Side-chain recognition between a nanobody and an archaeal protein adenylyltransferase

The starting design is a nanobody that rests mainly through its CDR2 loop against a largely helical face of the target, an archaeal protein adenylyltransferase. All structures and outcomes here are computed predictions, and no binding has been measured.

Target: MKTKSEVLKILETDFQFLRENFHVDKIGLFGSYARQEQSEKSDLDLLINFETTPDFIQLVELEGYLSDLLDIKVEILTSGGIKDRVRPNIMKDMEFVKVKSK

Starting nanobody: QVQLQESGGGLVQAGGSLRLSCAASGSISSIKIMGWYRQAPGKQRELVAVIHRRATRYADSVKGRFTISRDNAKNTVYLQMDSLRPEDTAVYYCNAKGTGYSGNDYWGQGTQVTVSS

This is the structural model for those sequences.
Amino acid sequence: MKTKSEVLKILETDFQFLRENFHVDKIGLFGSYARQEQSEKSDLDLLINFETTPDFIQLVELEGYLSDLLDIKVEILTSGGIKDRVRPNIMKDMEFVKVKSK
Amino acid sequence: QVQLQESGGGLVQAGGSLRLSCAASGSISSIKIMGWYRQAPGKQRELVAVIHRRATRYADSVKGRFTISRDNAKNTVYLQMDSLRPEDTAVYYCNAKGTGYSGNDYWGQGTQVTVSS
């Protein structure tokens, strides 16, 4: 079972690839992994902003790639997919992946 | 080249279940994403479900009723269709997408699913 820090390091290391191949602009970690309350069955919750709006195919491709990279089932939420009533709960625990240089 | 062969279609009463199979053969190492589309008479073909590695996504109209899965050893994708409704009546097509966003699409010949009330 990976820790919050291990997940963030892996995503930071892979960020240039994600930007170039999946048009990722920003990645936030939220949910049980961000709170360090994850179990072996916990999904990894990521809020991802993209340079261009992705379709279903692009989203499933990225989820599959990240799930294998991290060996955790990844669930991606986009900014446009957040309902206003749940946004505060998502954002309060949010931790963003550090971006070195573009 | 990739060949896709669907099976499992048929006639079923509303509330019933069917399991569709799609076996892939040929240059299968070039396949990344597989999925199911459907086309009802007089309608445009619509996405039903897609799978890439362990990730899945579904059309809203089928969430909670349909499950896509993949057996990599058999190069086969399945669509378990539960709680079927007359509006699910359509020809169901297996689809495979190759490398890249604009890679080749491969299609099966389709299998008819008919849901009677």

Numbering runs sequentially along each chain, without an antibody numbering scheme. Nanobody Ile33, Leu47, Val50, His52 and Lys97 cover a patch formed by target Phe56, Ile57, Val60 and Glu61. Beside it, nanobody Arg53, Arg54 and Arg57 pair with target Glu63, Asp68 and Asp71. Each step mutates the parent, the best nanobody so far, and is compared with it.

1. In CDR2, histidine 52 changes to phenylalanine and alanine 59 to proline. His52 lies against target Val60, Glu61 and Gly64, while Ala59 has no steady contact. The pair is expected to enhance affinity and enters the parent. Phe52 covers the same residues and Pro59 reaches target Phe56. Better nonpolar packing is plausible, although this step cannot divide the credit.

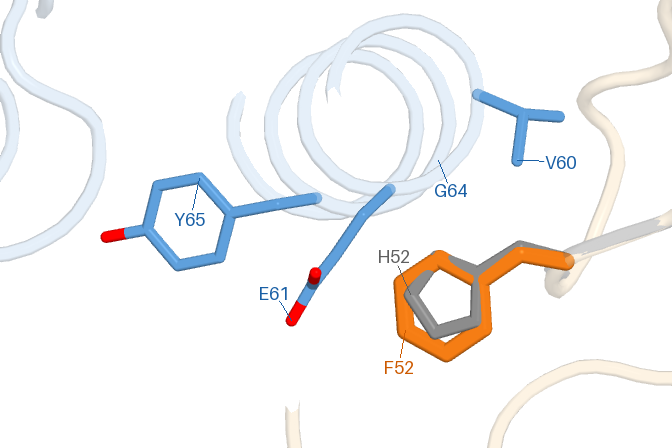
Histidine 52 to phenylalanine near target Val60, Glu61 and Gly64, with the old side chain gray, the new one orange and target residues blue. The close-ups each come from a single predicted structure, whose polar contacts are dashed; the discussion ignores those that don't recur across predictions.

2. Arginine 54 becomes threonine and, in CDR3, tyrosine 101 becomes leucine. Arg54 touches target Ser67 and forms salt bridges with Asp68 and Asp71; Tyr101 has no steady partner. The variant scores below the parent and is dropped. Thr54 only grazes target Ser67 and Lys73, and Leu101 stays unengaged, so the lost charge pairing is the likelier cause.

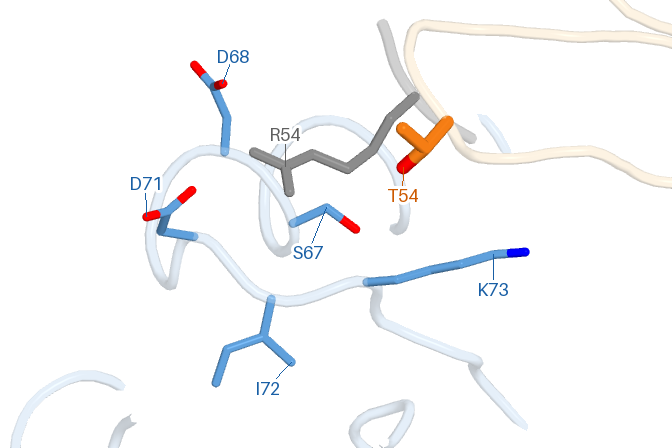
Arginine 54 to threonine near target Ser67, Asp68, Asp71 and Lys73.

3. Proline 59, which rests on target Phe56, reverts to alanine, and the unengaged tyrosine 101 becomes glutamate. The combination is predicted to be neutral, and the parent stays. Neither new residue holds a contact, while nanobody Val50 shifts from target Ile57 to Phe56. Proline seems dispensable, which points toward Phe52 as the source of the first gain.

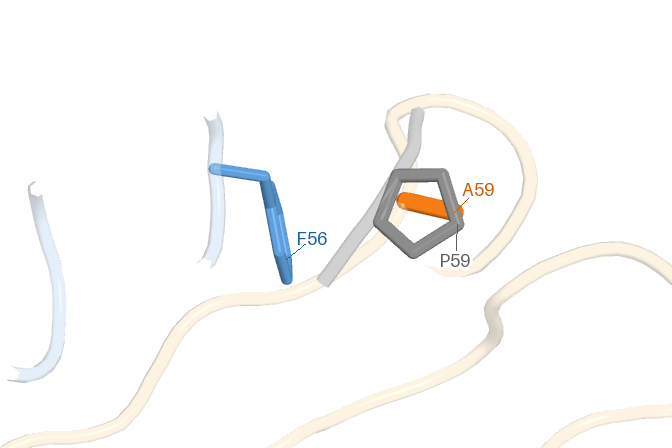
Proline 59 to alanine beside target Phe56.

4. Alanine 55 changes to leucine, arginine 57 to lysine and proline 59 to alanine. Ala55 touches target Glu63, and Pro59 target Phe56. Arg57 lies along target Leu59 and Val60, pairs with Glu63 and hydrogen-bonds to the Ile76 backbone. Together the mutations are expected to reduce affinity sharply and are discarded. No reliable pose emerges. Leucine may crowd the helix, or lysine may fail to reproduce arginine's spread of hydrogen bonds.

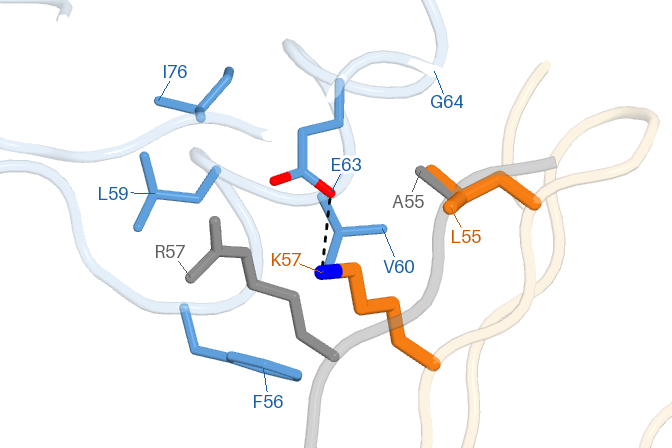
Arginine 57 to lysine and alanine 55 to leucine near target Val60, Glu63 and Ile76.

5. Valine 50, a CDR2 residue touching target Ile57 and Val60, shrinks to alanine. Predicted affinity is essentially unchanged, so valine stays. Ala50 still meets target Val60, and nanobody Ile33 picks up Ile57, perhaps compensating for the smaller side chain.

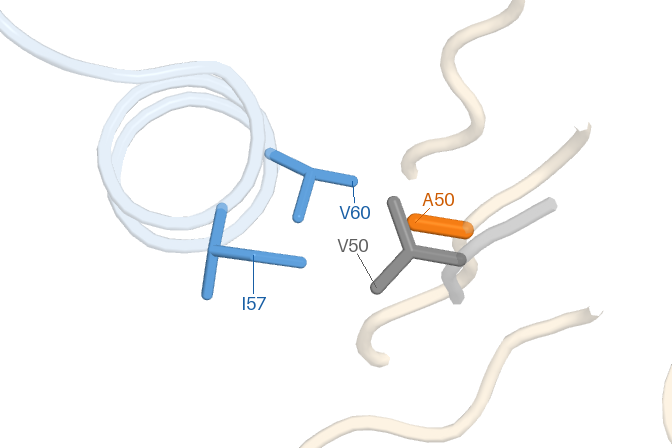
Valine 50 to alanine beside target Ile57 and Val60.

6. Phenylalanine 52, lying over target Val60, Glu61 and Gly64, is mutated to valine. The change is computed to be strongly unfavorable and is rejected. The complex cannot be placed with confidence. Glycine leaves an open spot on a helix, which a flat ring probably covers better than a short, branched group.

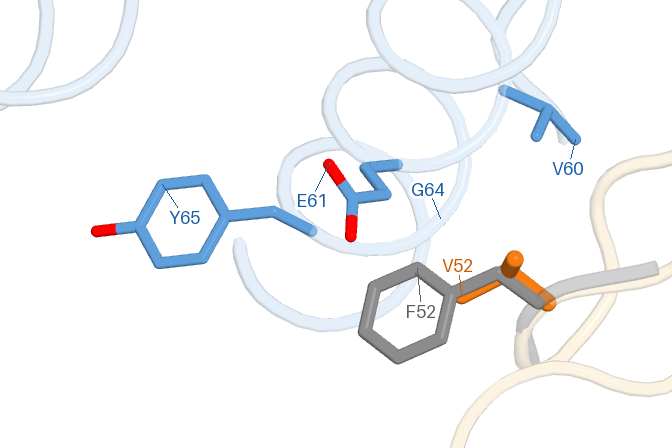
Phenylalanine 52 to valine near target Val60, Glu61 and Gly64.

7. Phenylalanine 52 changes to leucine, glycine 100 to arginine and tyrosine 101 to serine. Only Phe52 has steady contacts, with target Val60, Glu61 and Gly64. This variant scores far below the parent and is set aside. Its pose is uncertain. Loss of the ring is again a suspect, though the CDR3 mutations may contribute.

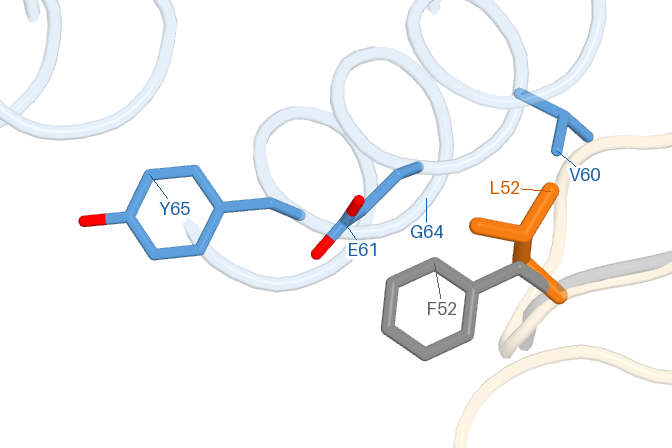
Phenylalanine 52 to leucine, overlaid on the parent's pose, near target Val60, Glu61 and Gly64.

8. In CDR1, isoleucine 33, which touches target Val60 and Glu61, becomes phenylalanine. The mutation is predicted to be neutral and is not kept. Phe33 additionally reaches target Ile57, while nanobody Arg53 loses some packing against target Asp68. The site apparently accepts extra bulk without rewarding it.

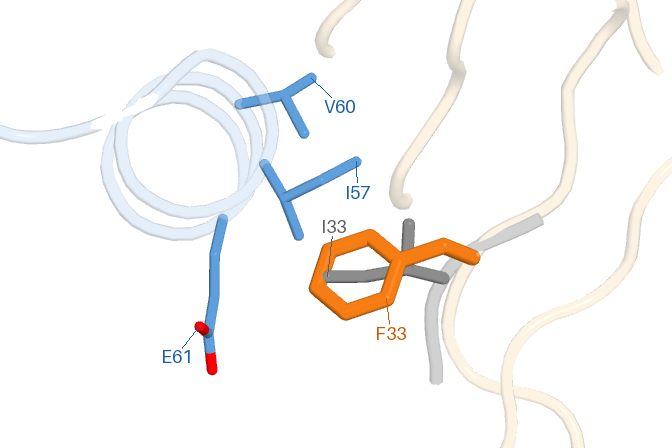
Isoleucine 33 to phenylalanine beside target Ile57, Val60 and Glu61.

9. Isoleucine 31, a CDR1 residue with no steady target contact, changes to asparagine. The variant is predicted to bind more tightly and becomes the parent. Asn31 is also unengaged, but nanobody Thr99 now touches target Glu61, and the Gly100 backbone hydrogen-bonds to it. Nanobody Lys32 gives up its salt bridge to that glutamate, and Arg54 packs less against target Asp71. The benefit seems indirect, perhaps through repositioned loops.

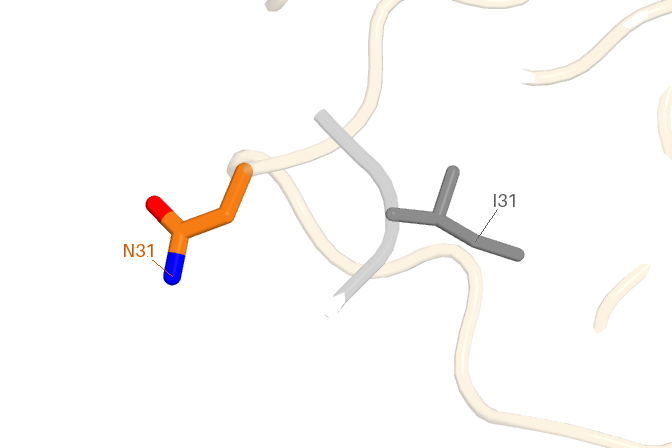
Isoleucine 31 to asparagine, with the old nanobody overlaid on the new pose and no target residue near enough to draw.

10. Phenylalanine 52 becomes leucine, arginine 57 tyrosine and proline 59 tryptophan. Phe52 covers target Val60, Glu61 and Gly64; Arg57 engages target Leu59, Val60, Glu63 and Ile76; Pro59 meets target Phe56. The set is predicted to be highly deleterious and is dropped. No dependable pose is found. The missing ring at 52, the lost salt bridge at 57 and the bulk at 59 could each be responsible.

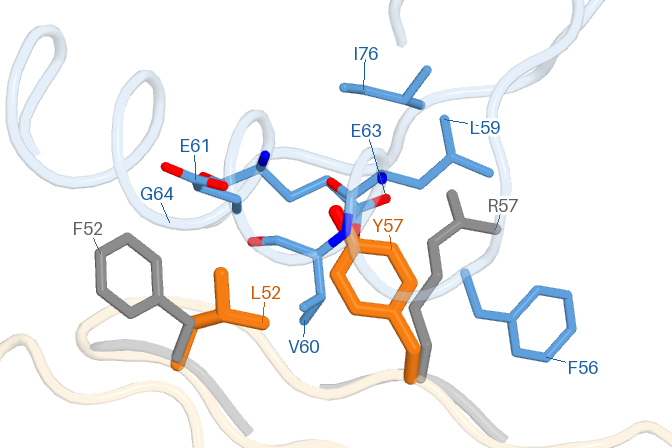
Arginine 57 to tyrosine and phenylalanine 52 to leucine, overlaid on the parent's pose, near target Val60, Glu63 and Gly64.

11. Arginine 53, which touches target Gly64 and pairs with Asp68, changes to phenylalanine. The variant is predicted to bind much more weakly and is rejected. Phe53 reaches the same residues but cannot form a salt bridge. Nanobody Arg54 also loses its bridge to target Asp68, and Phe52 slips off target Gly64. Leaving the aspartate without a positive partner is probably costly.

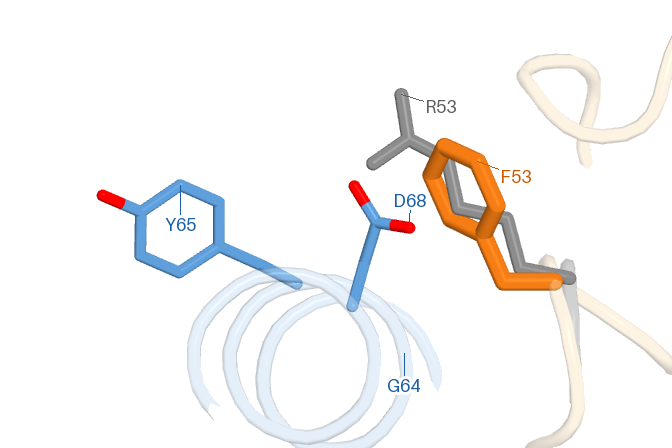
Arginine 53 to phenylalanine near target Gly64, Tyr65 and Asp68.

12. Proline 59, still against target Phe56, is mutated to isoleucine. The variant scores about level with the parent, which is retained. Ile59 only brushes target Phe56, further suggesting that this contact contributes little.

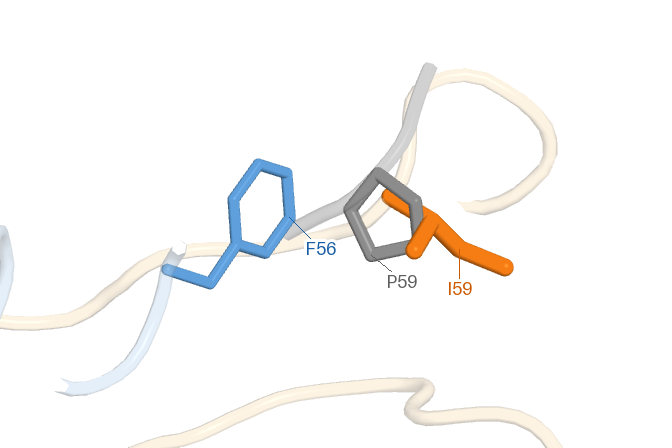
Proline 59 to isoleucine beside target Phe56.

13. Alanine 55, in contact with target Glu63, becomes glycine. This is expected to reduce affinity greatly, and alanine stays. The model yields no convincing pose. Removing the methyl group may both sacrifice a snug contact and loosen the loop that presents the arginines.

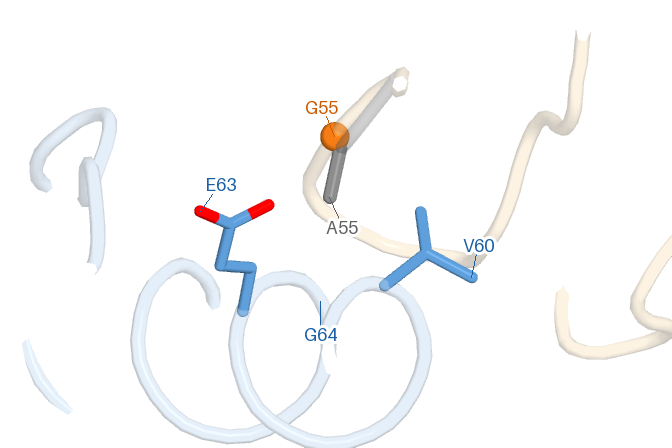
Alanine 55 to glycine, overlaid on the parent's pose, near target Val60, Glu63 and Gly64.

14. Phenylalanine 52 changes to leucine and arginine 54 to lysine. Phe52 sits on target Val60, Glu61 and Gly64, while Arg54 touches target Ser67 and bridges Asp68 and Asp71. The pair is computed to be very unfavorable and is discarded. The pose is again unreliable. Every Leu52 variant has fared similarly, so lysine cannot be judged separately.

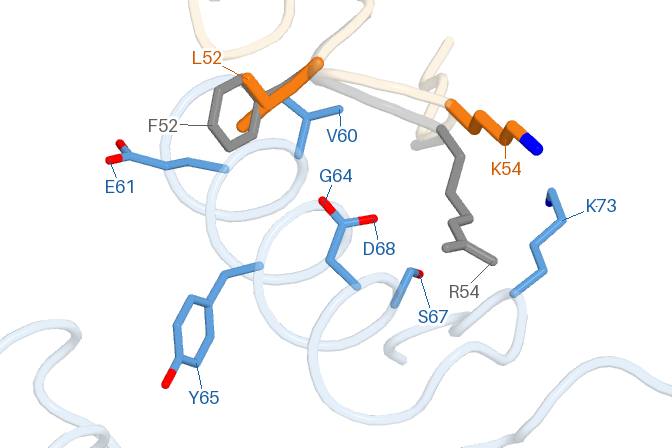
Phenylalanine 52 to leucine and arginine 54 to lysine, overlaid on the parent's pose, near target Val60, Gly64, Ser67 and Asp68.

15. In CDR3, threonine 99 becomes glycine, glycine 100 alanine and aspartate 105 asparagine. Thr99 and the Gly100 backbone engage target Glu61; Asp105 has no steady partner. The combination is predicted to be beneficial and forms the new parent. Ala100 keeps the backbone hydrogen bond and nestles against target Ile57, Gln58 and Glu61, while Gly99 makes only glancing contact and Asn105 none. Nanobody Tyr101 reaches target Gln58, and framework Leu47 gains target Ile57. Closer seating of CDR3 may explain the gain, though no mutation is isolated.

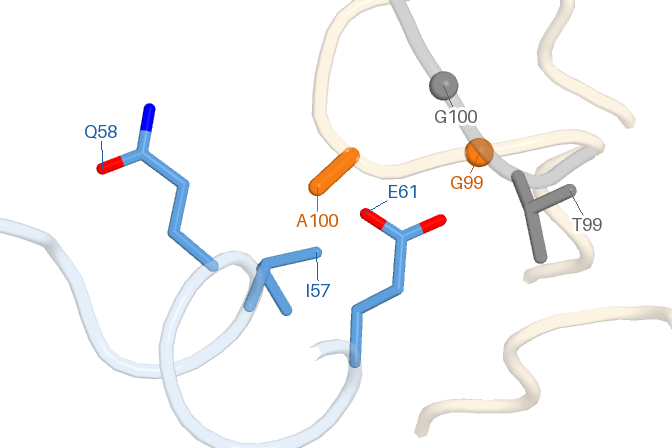
Glycine 100 to alanine and threonine 99 to glycine, with the old nanobody overlaid on the new pose, near target Ile57, Gln58 and Glu61.

16. Arginine 53, lying against target Gly64 and paired with Asp68, changes to proline. The variant falls far below the parent in the prediction and is dropped. No trustworthy pose remains. Proline removes the charge and may also distort CDR2.

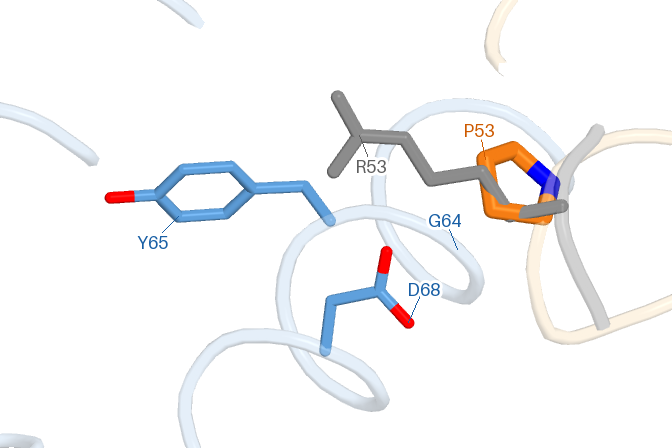
Arginine 53 to proline, overlaid on the parent's pose, near target Gly64, Tyr65 and Asp68.

17. Arginine 53 becomes leucine and tyrosine 101 isoleucine. Arg53 engages target Gly64 and Asp68, and Tyr101 now rests on target Phe22, His23 and Gln58. Much weaker binding is predicted, so the parent stands. Leu53 keeps the packing without the salt bridge, Ile101 merely skims target His23 and Gln58, and Ala100 loses packing on target Glu61. The missing charge fits the other results at 53, but the lost tyrosine may matter too.

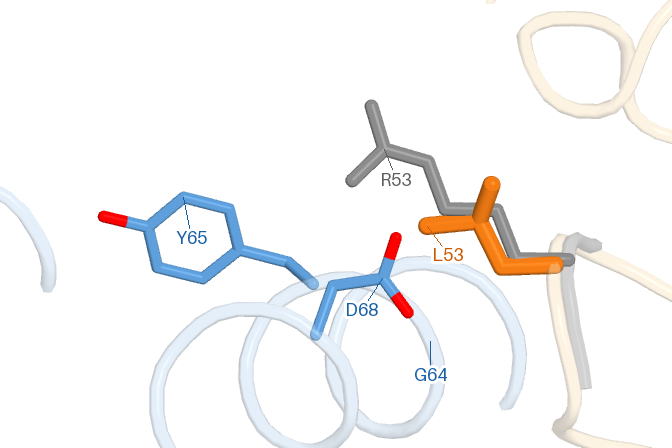
Arginine 53 to leucine near target Gly64, Tyr65 and Asp68.

18. Isoleucine 33 changes to histidine, proline 59 to leucine and glycine 99 to methionine. Ile33 touches target Ile57 and Glu61, Pro59 meets target Phe56, and Gly99 grazes target Glu61. The set is computed to be strongly unfavorable and is rejected. His33 keeps its neighbors and adds a hydrogen bond to target Glu61, while Leu59 and Met99 make only faint contact. Nanobody Leu47 and Ala100 both lose target Ile57, and Ala100 also loses Gln58. Disrupted packing probably outweighs the new bond.

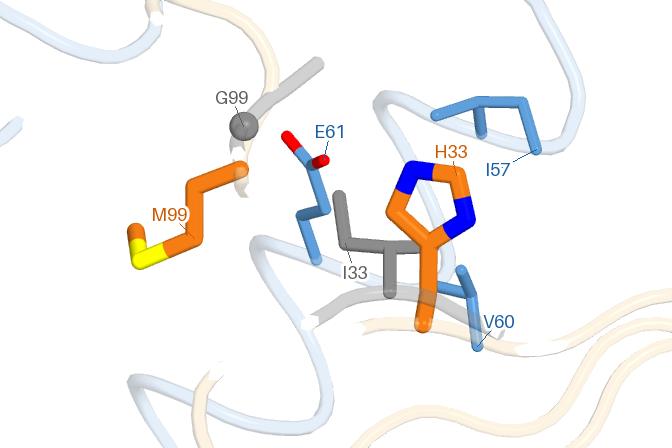
Isoleucine 33 to histidine and glycine 99 to methionine near target Ile57, Val60 and Glu61.

The best design is the parent from step 15, carrying Asn31, Phe52, Pro59, Gly99, Ala100 and Asn105. It scores far above the start, and its interface is predicted with confidence.

Final nanobody: QVQLQESGGGLVQAGGSLRLSCAASGSISSNKIMGWYRQAPGKQRELVAVIFRRATRYPDSVKGRFTISRDNAKNTVYLQMDSLRPEDTAVYYCNAKGGAYSGNNYWGQGTQVTVSS

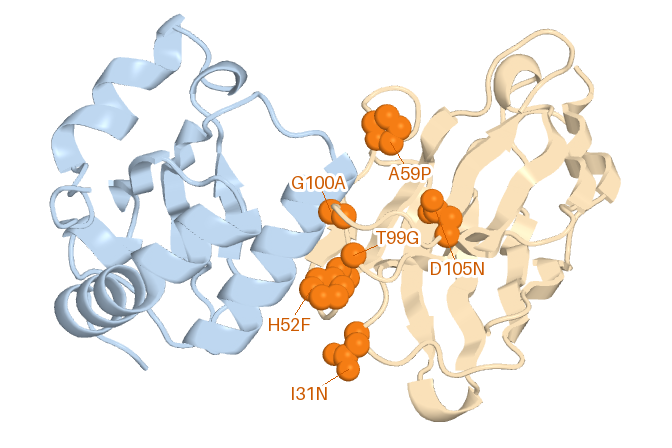
The final complex, with the target pale blue, the nanobody pale orange and side chains that differ from the start as orange spheres.

The predictions favor a nanobody with an aromatic ring at 52, preferably phenylalanine, over target Val60, Glu61 and Gly64, and alanine at 55 against target Glu63. They favor arginines at 53, 54 and 57 facing target Asp68, Asp71 and Glu63, with the clearest evidence at 53. Nonpolar residues at nanobody positions 33, 47 and 50 cover target Phe56, Ile57 and Val60, with some freedom of size at 33 and 50, while 59 tolerates alanine or isoleucine. The favored CDR3, accompanied by Asn31 in CDR1, has small residues at 99 and 100, a backbone hydrogen bond to target Glu61, and Tyr101 against target Phe22, His23 and Gln58. The changes to avoid, on these predictions, are aliphatic side chains at 52, uncharged replacements for the arginines, glycine at 55 and mutations that pull CDR3 off the target helix.